The target is an addiction module antidote protein of the HigA family, the antitoxin half of a bacterial toxin–antitoxin pair.

Target sequence: MLPKFRIATHPGAILQAEFLKPMGITQAKLARSLQISLNRVNEMIRGKRGITPESALLLAAYFGNSPEFWMNLQAAHDLSQAREGMRKRPGGAVVRMKGRAGRAHGAD

The site is mostly helical and rich in nonpolar side chains. Target helices supply Ile14, Glu18, Phe19, Pro22, Met23, Tyr62, Phe63, Glu68, Phe69, Asn72 and Leu73, while loops add Gly24, Ile25, Gly64, Asn65 and Ser66. The binder is a nanobody of 121 residues.

Starting sequence: EVQLVESGGGLVQAGGSLRLSCAASGFTVSSYIMDWYRQAPGKQRVVVASIFLGGFIYYSNSVKGRFTISRDNAKNTVYLQMNSLKPEDTAVYYCAATGYDPEIGRAKKYWGQGTQVTVSS

Predicted starting complex, target first:
């Protein structure tokens, strides 16, 4: 059973599970096709390396999708990690804005 | 020949719903990555929702919680259920399919011709 959305799926896990594995593309084949090192591909797949804008452009060109797809997945993953880390800080992760919570005497 | 034919577009009031269909031929929708894209006037085509071979589903932030992608393998058709529509959702919606082509050694993407969705305020 997959956990609920505490940490969004790393885009490297999507690359492996939804692209490489079902299409029968090895990490070595991808590395050769993108002209990057096998280690760089492996680190992305294992979640040790993020998808950079350069990697997003290479993946998008190879798979025929958009670089924004990869960057949005990376951003969602990064924000989910940051939110989890912020929950342990004094004062929590709540961003205070002038409004209901910030009104001095509850005139509203 | 690979073909994708979108349908279900039209004019709808803000807050309303539409269901888009993408009928596929020449391949099995369960064997391809299936996407919905949209292109608003003067803007680039962007992905809205995707359903993948392993069952992962992706939504862009602008539609998450309002749109649902699904597929019906028996009808070889992919759907986009669009609820709580906003004027900002006005666009041409395109179905796309991506599969591995062993002859060229990489993925190949196919596009439908698109269906217009117009959301009036």
């Amino acid at each position: 059973m997959l956990p609920k959305f505490r940490i969004a799926t790393h885009p490297g896990a999507i690359l492996q599970a939804e692209f490489l594995k079902p299409m029968g593309i090895t990490q070595a084949k991808l590395a050769r096709s993108l002209q990057i090192s096998l280690n760089r591909v492996n680190e992305m797949i294992r979640g040790k390396r993020g998808i950079t804008p350069e990697s997003a452009l290479l993946l998008a060109a190879y798979f025929g999708n958009s670089p924004e797809f990869w960057m949005n997945l990376q951003a969602a993953h990064d924000l989910s990690q940051a939110r989890e880390g912020m929950r342990k800080r004094p004062g929590g992760a709540v961003v205070r804005m002038k409004g209901r919570a910030g009104r001095a005497h509850g005139a509203d | 020949e690979v073909q994708l034919v979108e349908s279900g577009g039209g004019l709808v009031q803000a807050g309303g719903s539409l269901r888009l269909s993408c009928a596929a031929s020449g391949f099995t929708v369960s064997s391809y990555i299936m996407d919905w894209y949209r292109q608003a006037p003067g803007k680039q085509r962007v992905v809205v929702a995707s359903i993948f071979l392993g069952g992962f589903i992706y939504y862009s932030n602008s539609v998450k919680g309002r749109f649902t992608i699904s597929r019906d393998n028996a009808k070889n058709t992919v759907y986009l259920q669009m609820n709580s529509l906003k004027p900002e959702d006005t666009a041409v919606y395109y179905c796309a399919a991506t599969g591995y082509d062993p002859e060229i050694g990489r993925a190949k993407k196919y596009w439908g011709q698109g269906t217009q969705v117009t959301v009036s305020s």

All structures and changes in binding here are predicted by computation, not measured. Residues are numbered sequentially along each chain, not by an antibody scheme. Every edit is to the binder, and each variant is built from and compared with the reference, the best design so far.

Problem. In the starting binder, Phe52 lies against target Glu18, Phe19 and Phe69, Arg106 rests on target Tyr62, and Lys109 touches target Gly64 and hydrogen-bonds to its backbone. Good or bad for binding: F52W, R106I and K109Q?

Solution. Very bad, by prediction. No reliable pose emerges, so the new contacts are unknown. Tryptophan may be too large for its place, or glutamine too short to reach the target loop.

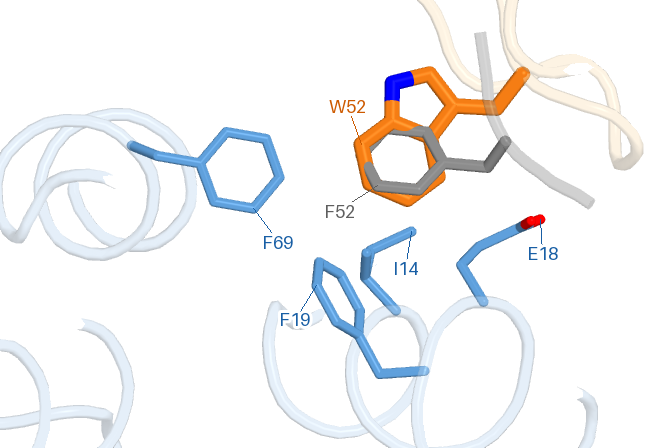
F52W near target Ile14, Glu18, Phe19 and Phe69, with the old side chain gray, the new one orange and target residues blue. Throughout, dashed lines are the polar contacts of just the one model drawn; the description keeps to bonds found in a majority of the models.

Problem. Binder Ile33, in CDR1, touches target Phe19 and Met23. Tyr58, in CDR2, leans on target Phe69 and hydrogen-bonds to Asn72. Is this binder improved by I33V and Y58L?

Solution. It appears not; predicted binding worsens greatly, and the binder's placement becomes uncertain. Both side chains shrink, and leucine lacks a hydroxyl, so packing and a hydrogen bond may be lost together.

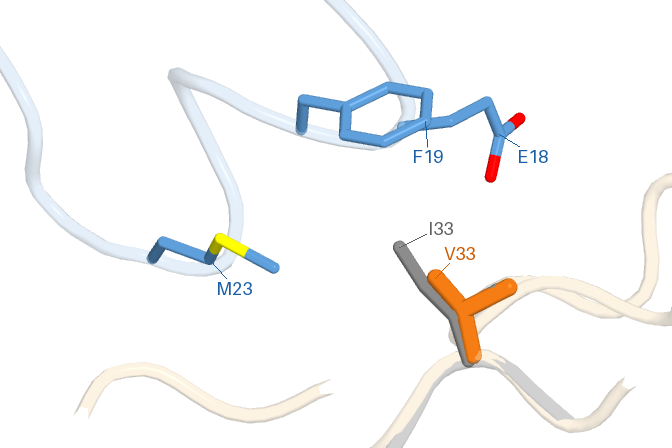
I33V near target Glu18, Phe19 and Met23, with the variant overlaid on the earlier pose.

Problem. Binder Gly55 grazes target Glu18, Tyr58 engages target Phe69 and Asn72, and Arg106 meets target Tyr62. Do G55F, Y58R and R106A reduce the binder's affinity?

Solution. Yes, they sharply reduce predicted affinity, leaving no trustworthy pose. A second setback involving binder Tyr58 suggests that its ring matters, though other edits accompany it each time.

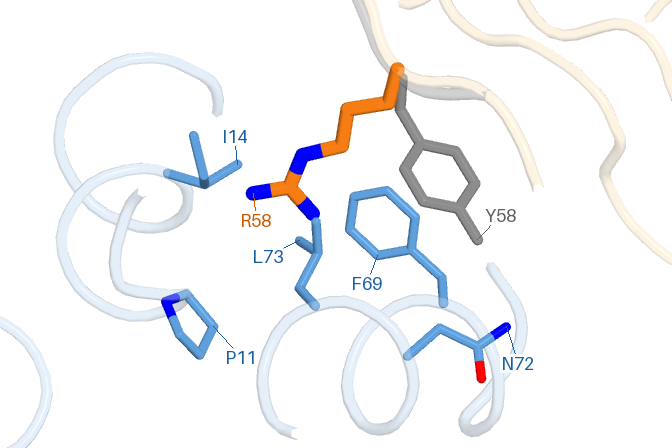
Y58R near target Pro11, Ile14, Phe69, Asn72 and Leu73, overlaid on the earlier pose.

Problem. Leu53, in CDR2, touches target Pro22 and makes a backbone hydrogen bond to target Glu18. Tyr100, in CDR3, covers target Met23 and Ile25. Does affinity fall with L53P and Y100K?

Solution. No, predicted affinity seems to increase greatly, and both edits enter the reference. Binder Pro53 keeps the contact with target Pro22 but loses the hydrogen bond, and Lys100 retains only target Met23. These contacts do not explain the gain. Proline may stiffen CDR2 in a useful shape, but neither edit is tested alone.

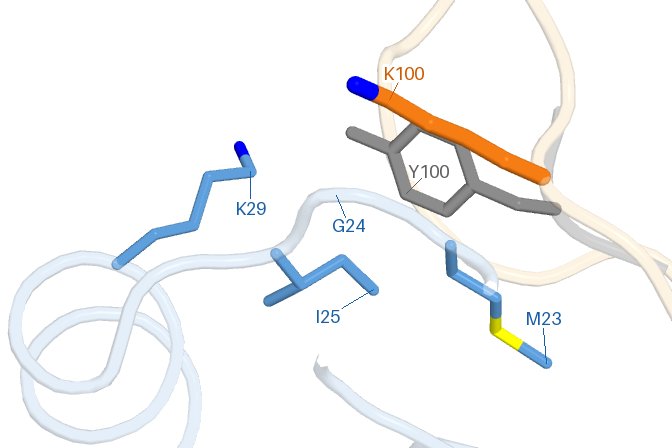
Y100K near target Met23, Gly24, Ile25 and Lys29.

Problem. In CDR3, Arg106 rests on target Tyr62, and Ala107 now touches target Met23 and Phe63. Does the variant with R106I and A107I bind more tightly than the reference?

Solution. No, it is predicted to bind about as tightly, and the reference stands. Binder Ile106 makes no lasting contact, while Ile107 meets target Met23 and Ile25. Packing gained and lost may roughly cancel.

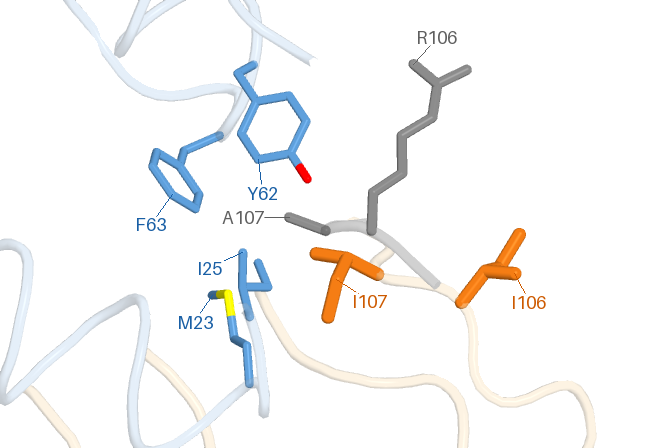
A107I and R106I near target Met23, Ile25, Tyr62 and Phe63.

Problem. Binder Tyr59 has no stable target contact, while Lys109 lies against target Gly64 and bonds to its backbone. How do Y59R and K109R affect recognition of the target?

Solution. Predicted recognition suffers badly. Binder Arg59 gains no lasting contact, and Arg109 keeps the hydrogen bond without the packing. Arginine's broader tip may fit this loop poorly, or losing Tyr59 may unsettle CDR2.

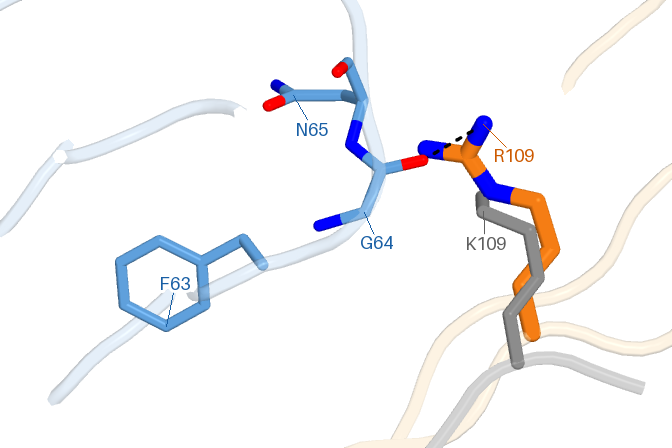
K109R near target Phe63, Gly64 and Asn65.

Problem. Binder Phe52 contacts target Glu18, Phe19 and Phe69; Phe56 contacts target Ile14, Glu18, Phe69 and Leu73; and Ala107 contacts target Met23 and Phe63. Good or bad for binding: F52R, F56R and A107Y?

Solution. The prediction is very bad, with no dependable pose. Arginine could in principle pair with target Glu18, but the surrounding surface is largely nonpolar and probably disfavors buried charges. Tyrosine's bulk at position 107 may also contribute.

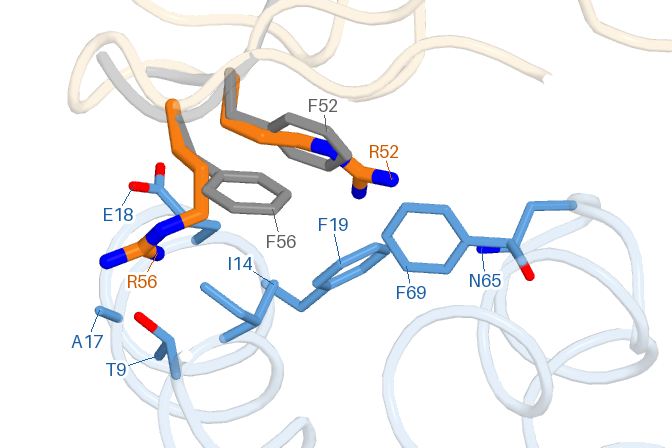
F56R and F52R near target Ile14, Glu18, Phe19 and Phe69, overlaid on the earlier pose.

Problem. Binder Phe56 covers the patch around target Ile14 and Leu73, Tyr58 meets target Phe69 and Asn72, and Lys100 touches target Met23. Is the binder improved by F56S, Y58W and K100R?

Solution. It appears not; computed binding is far worse and the pose is unresolved. Serine probably leaves the nonpolar patch uncovered, and tryptophan may not reproduce tyrosine's hydrogen bond.

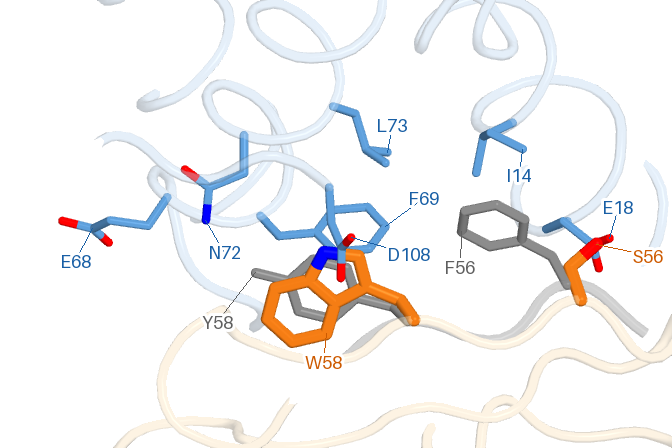
Y58W and F56S near target Ile14, Glu18, Phe69, Asn72 and Leu73, overlaid on the earlier pose.

Problem. Binder Phe52 sits among target Glu18, Phe19 and Phe69, and Gly99, in CDR3, just brushes target Met23. Do F52L and G99N reduce affinity?

Solution. Yes, they greatly reduce modelled affinity. Binder Leu52 keeps the same partners, while Asn99 has no steady one. The pose shifts, separating binder Pro53 from target Pro22 and binder Ala107 from target Met23. Phenylalanine's flat ring may help seat the whole binder.

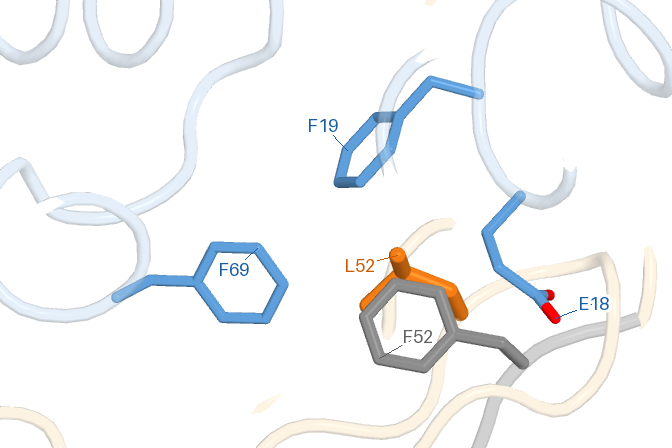
F52L near target Glu18, Phe19 and Phe69.

Problem. Binder Ile33 touches target Phe19 and Met23, Phe56 spans target Ile14, Glu18, Phe69 and Leu73, and Gly99 skims target Met23. Does affinity fall with I33L, F56W and G99V?

Solution. Yes, predicted affinity seems to fall steeply, and the binder cannot be placed reliably. All the replacements are hydrophobic, which suggests that shape matters here as well as greasiness.

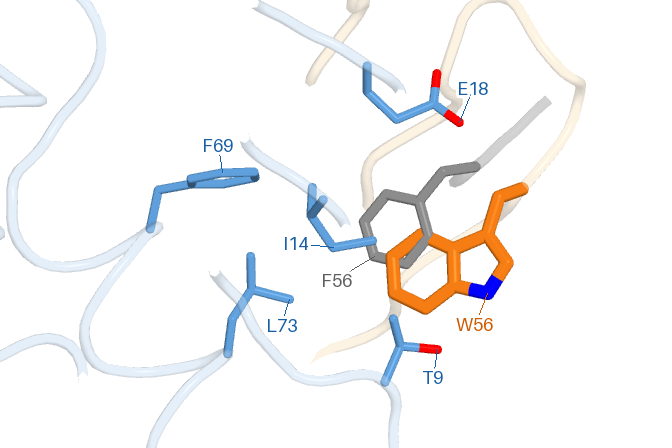
F56W near target Thr9, Ile14, Glu18, Phe69 and Leu73.

Problem. Binder Tyr32 has no lasting target contact, Gly99 grazes target Met23, and Ala107 touches target Met23 and Phe63. Does the variant with Y32F, G99N and A107I bind more tightly than the reference?

Solution. Yes, it is predicted to bind more tightly, and all three edits are carried forward. Binder Phe32 still lacks a steady contact, Asn99 brushes target Pro22 and Met23, and Ile107 nestles against target Met23, Tyr62 and Phe63. Fuller packing by isoleucine is a plausible reason. However, A107I brings no gain alongside R106I, so any benefit may depend on its neighbors.

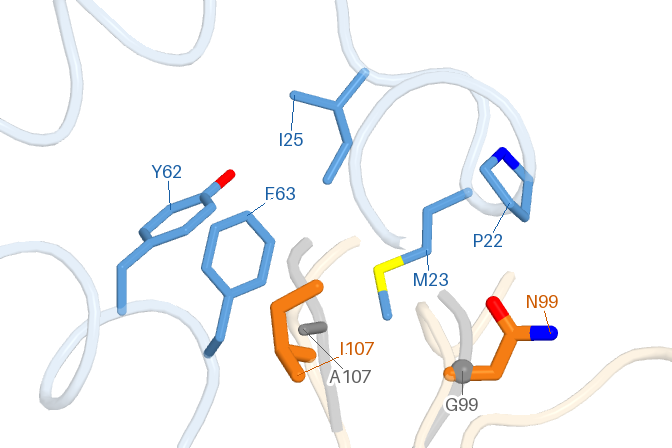
A107I and G99N near target Pro22, Met23, Ile25, Tyr62 and Phe63.

Problem. Binder Val29 has no steady target contact, and Pro53 rests on target Pro22. Binder Phe56 now touches target Ile14, Glu18 and Leu73, with a backbone hydrogen bond to Glu18. What do V29L, P53K and F56Y do to recognition?

Solution. Modelled recognition suffers greatly. Binder Leu29 makes no steady contact, Lys53 only grazes target Glu18 and Pro22, and Tyr56 keeps the packing without the hydrogen bond. Binder Tyr58 gains packing against target Asn72, but Ile33 loses target Met23. Removing proline or adding a hydroxyl may disturb how CDR2 sits.

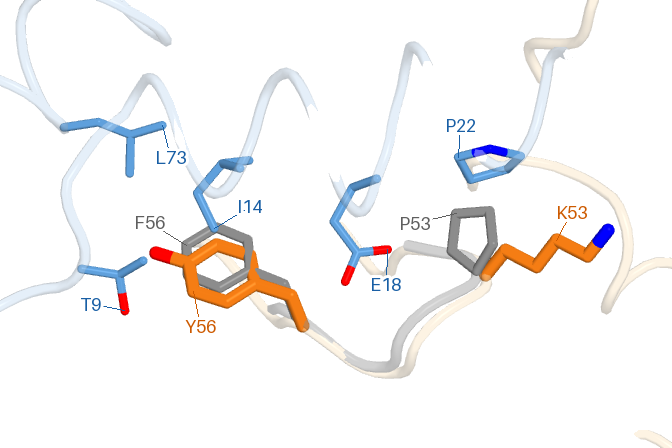
F56Y and P53K near target Thr9, Ile14, Glu18, Pro22 and Leu73.

Problem. Binder Phe52 meets target Glu18, Phe19 and Phe69, and Lys100 lies on target Met23. Good or bad for binding: F52L and K100R?

Solution. Bad, by a wide predicted margin. Binder Arg100 still touches target Met23, but Leu52 loses target Phe69, and binder Phe56 loses its backbone bond to target Glu18. Both F52L variants fare poorly, suggesting that leucine cannot replace the ring, although neither isolates it.

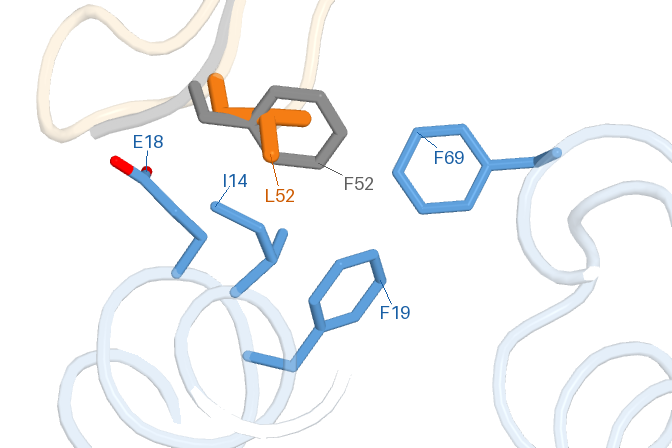
F52L near target Ile14, Glu18, Phe19 and Phe69.

Problem. Binder Phe56 engages target Ile14, Glu18 and Leu73, Thr98 lightly touches target Met23 and Phe63, and Lys100 meets target Met23. Is the binder improved by F56K, T98W and K100Y?

Solution. It appears not; expected binding worsens sharply, and the pose changes. Binder Lys56 lies against target Tyr62, Phe63 and Gly64, bonding to the Tyr62 backbone. Binder Trp98 takes over target Glu18, Phe19 and Phe69, while Tyr100 reaches target Phe69, Asn72, Leu73 and Ala76. These new contacts apparently fail to compensate for the lost arrangement.

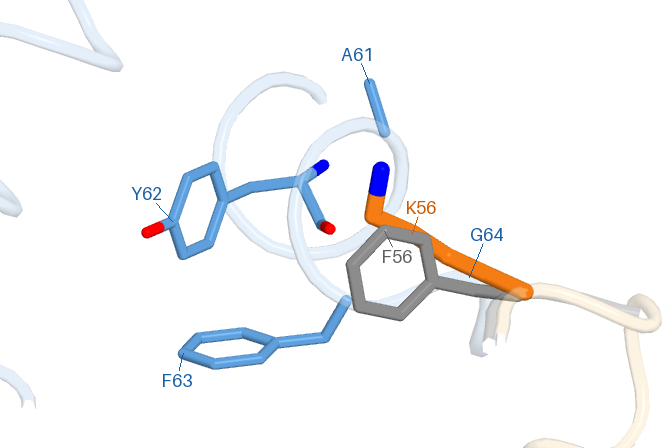
F56K near target Ala61, Tyr62, Phe63 and Gly64, with the old binder overlaid on the new pose.

Problem. Binder Gly55 skims target Glu18, and Ile107 sits against target Met23, Tyr62 and Phe63. Do G55F and I107F reduce affinity?

Solution. Yes, they reduce computed affinity substantially. Both positions keep their partners, so the contacts offer no explanation. CDR2 may need glycine's flexibility, or a ring may crowd position 107.

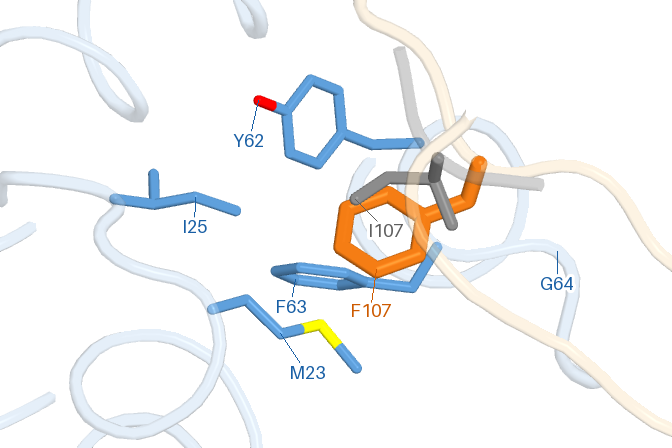
I107F near target Met23, Ile25, Tyr62, Phe63 and Gly64.

Problem. Binder Ile33 contacts target Phe19 and Met23, and Phe52 contacts target Glu18, Phe19 and Phe69. Does affinity fall with I33L and F52R?

Solution. Yes, predicted affinity seems to drop greatly, and no convincing pose remains. Both edits alter the cover over target Phe19, where a buried charge is probably costly.

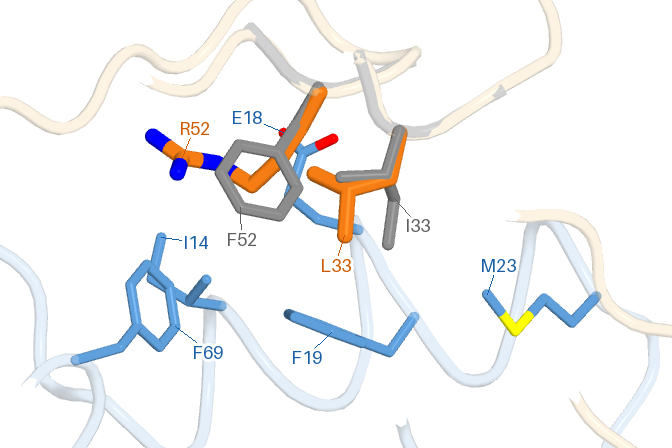
F52R and I33L near target Ile14, Glu18, Phe19, Met23 and Phe69, overlaid on the earlier pose.

The best design overall carries Y32F, L53P, G99N, Y100K and A107I. It is predicted to bind far better than the start, with a confidently modelled interface.

Final sequence: EVQLVESGGGLVQAGGSLRLSCAASGFTVSSFIMDWYRQAPGKQRVVVASIFPGGFIYYSNSVKGRFTISRDNAKNTVYLQMNSLKPEDTAVYYCAATNKDPEIGRIKKYWGQGTQVTVSS

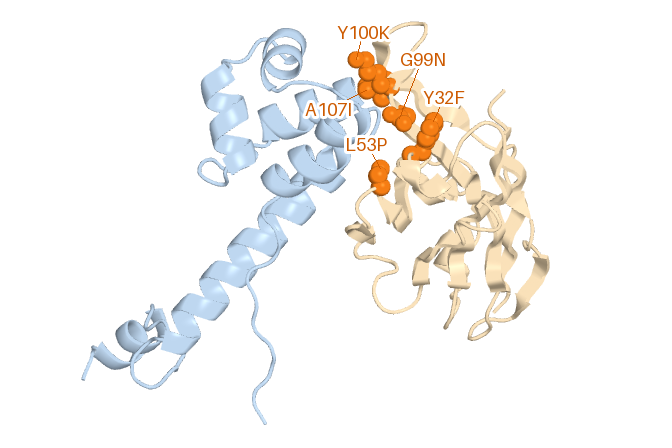
The final complex, with the target pale blue, the binder pale orange and side chains that differ from the start as orange spheres.

The predictions favor an aromatic CDR2 face against this target: Phe52 on target Glu18, Phe19 and Phe69; Phe56 on target Ile14, Glu18 and Leu73; and Tyr58 on target Phe69, with a hydrogen bond to Asn72. Target Glu18 takes its hydrogen bonds from the backbone of binder Gly54 and Phe56. Around this core, they favor compact nonpolar side chains: binder Ile33 on target Phe19 and Met23, Pro53 on target Pro22, and Ile107 on target Met23, Tyr62 and Phe63. Binder Lys100 rests on target Met23, and Lys109 bonds to the backbone of target Gly64.

Because edits always come in groups, advice on single positions is inferred. The predictions argue against replacing the CDR2 aromatics at 52, 56 and 58 with charged, smaller or larger residues, reshaping binder Ile33, placing rings at binder positions 55 or 107, and exchanging either interface lysine for arginine.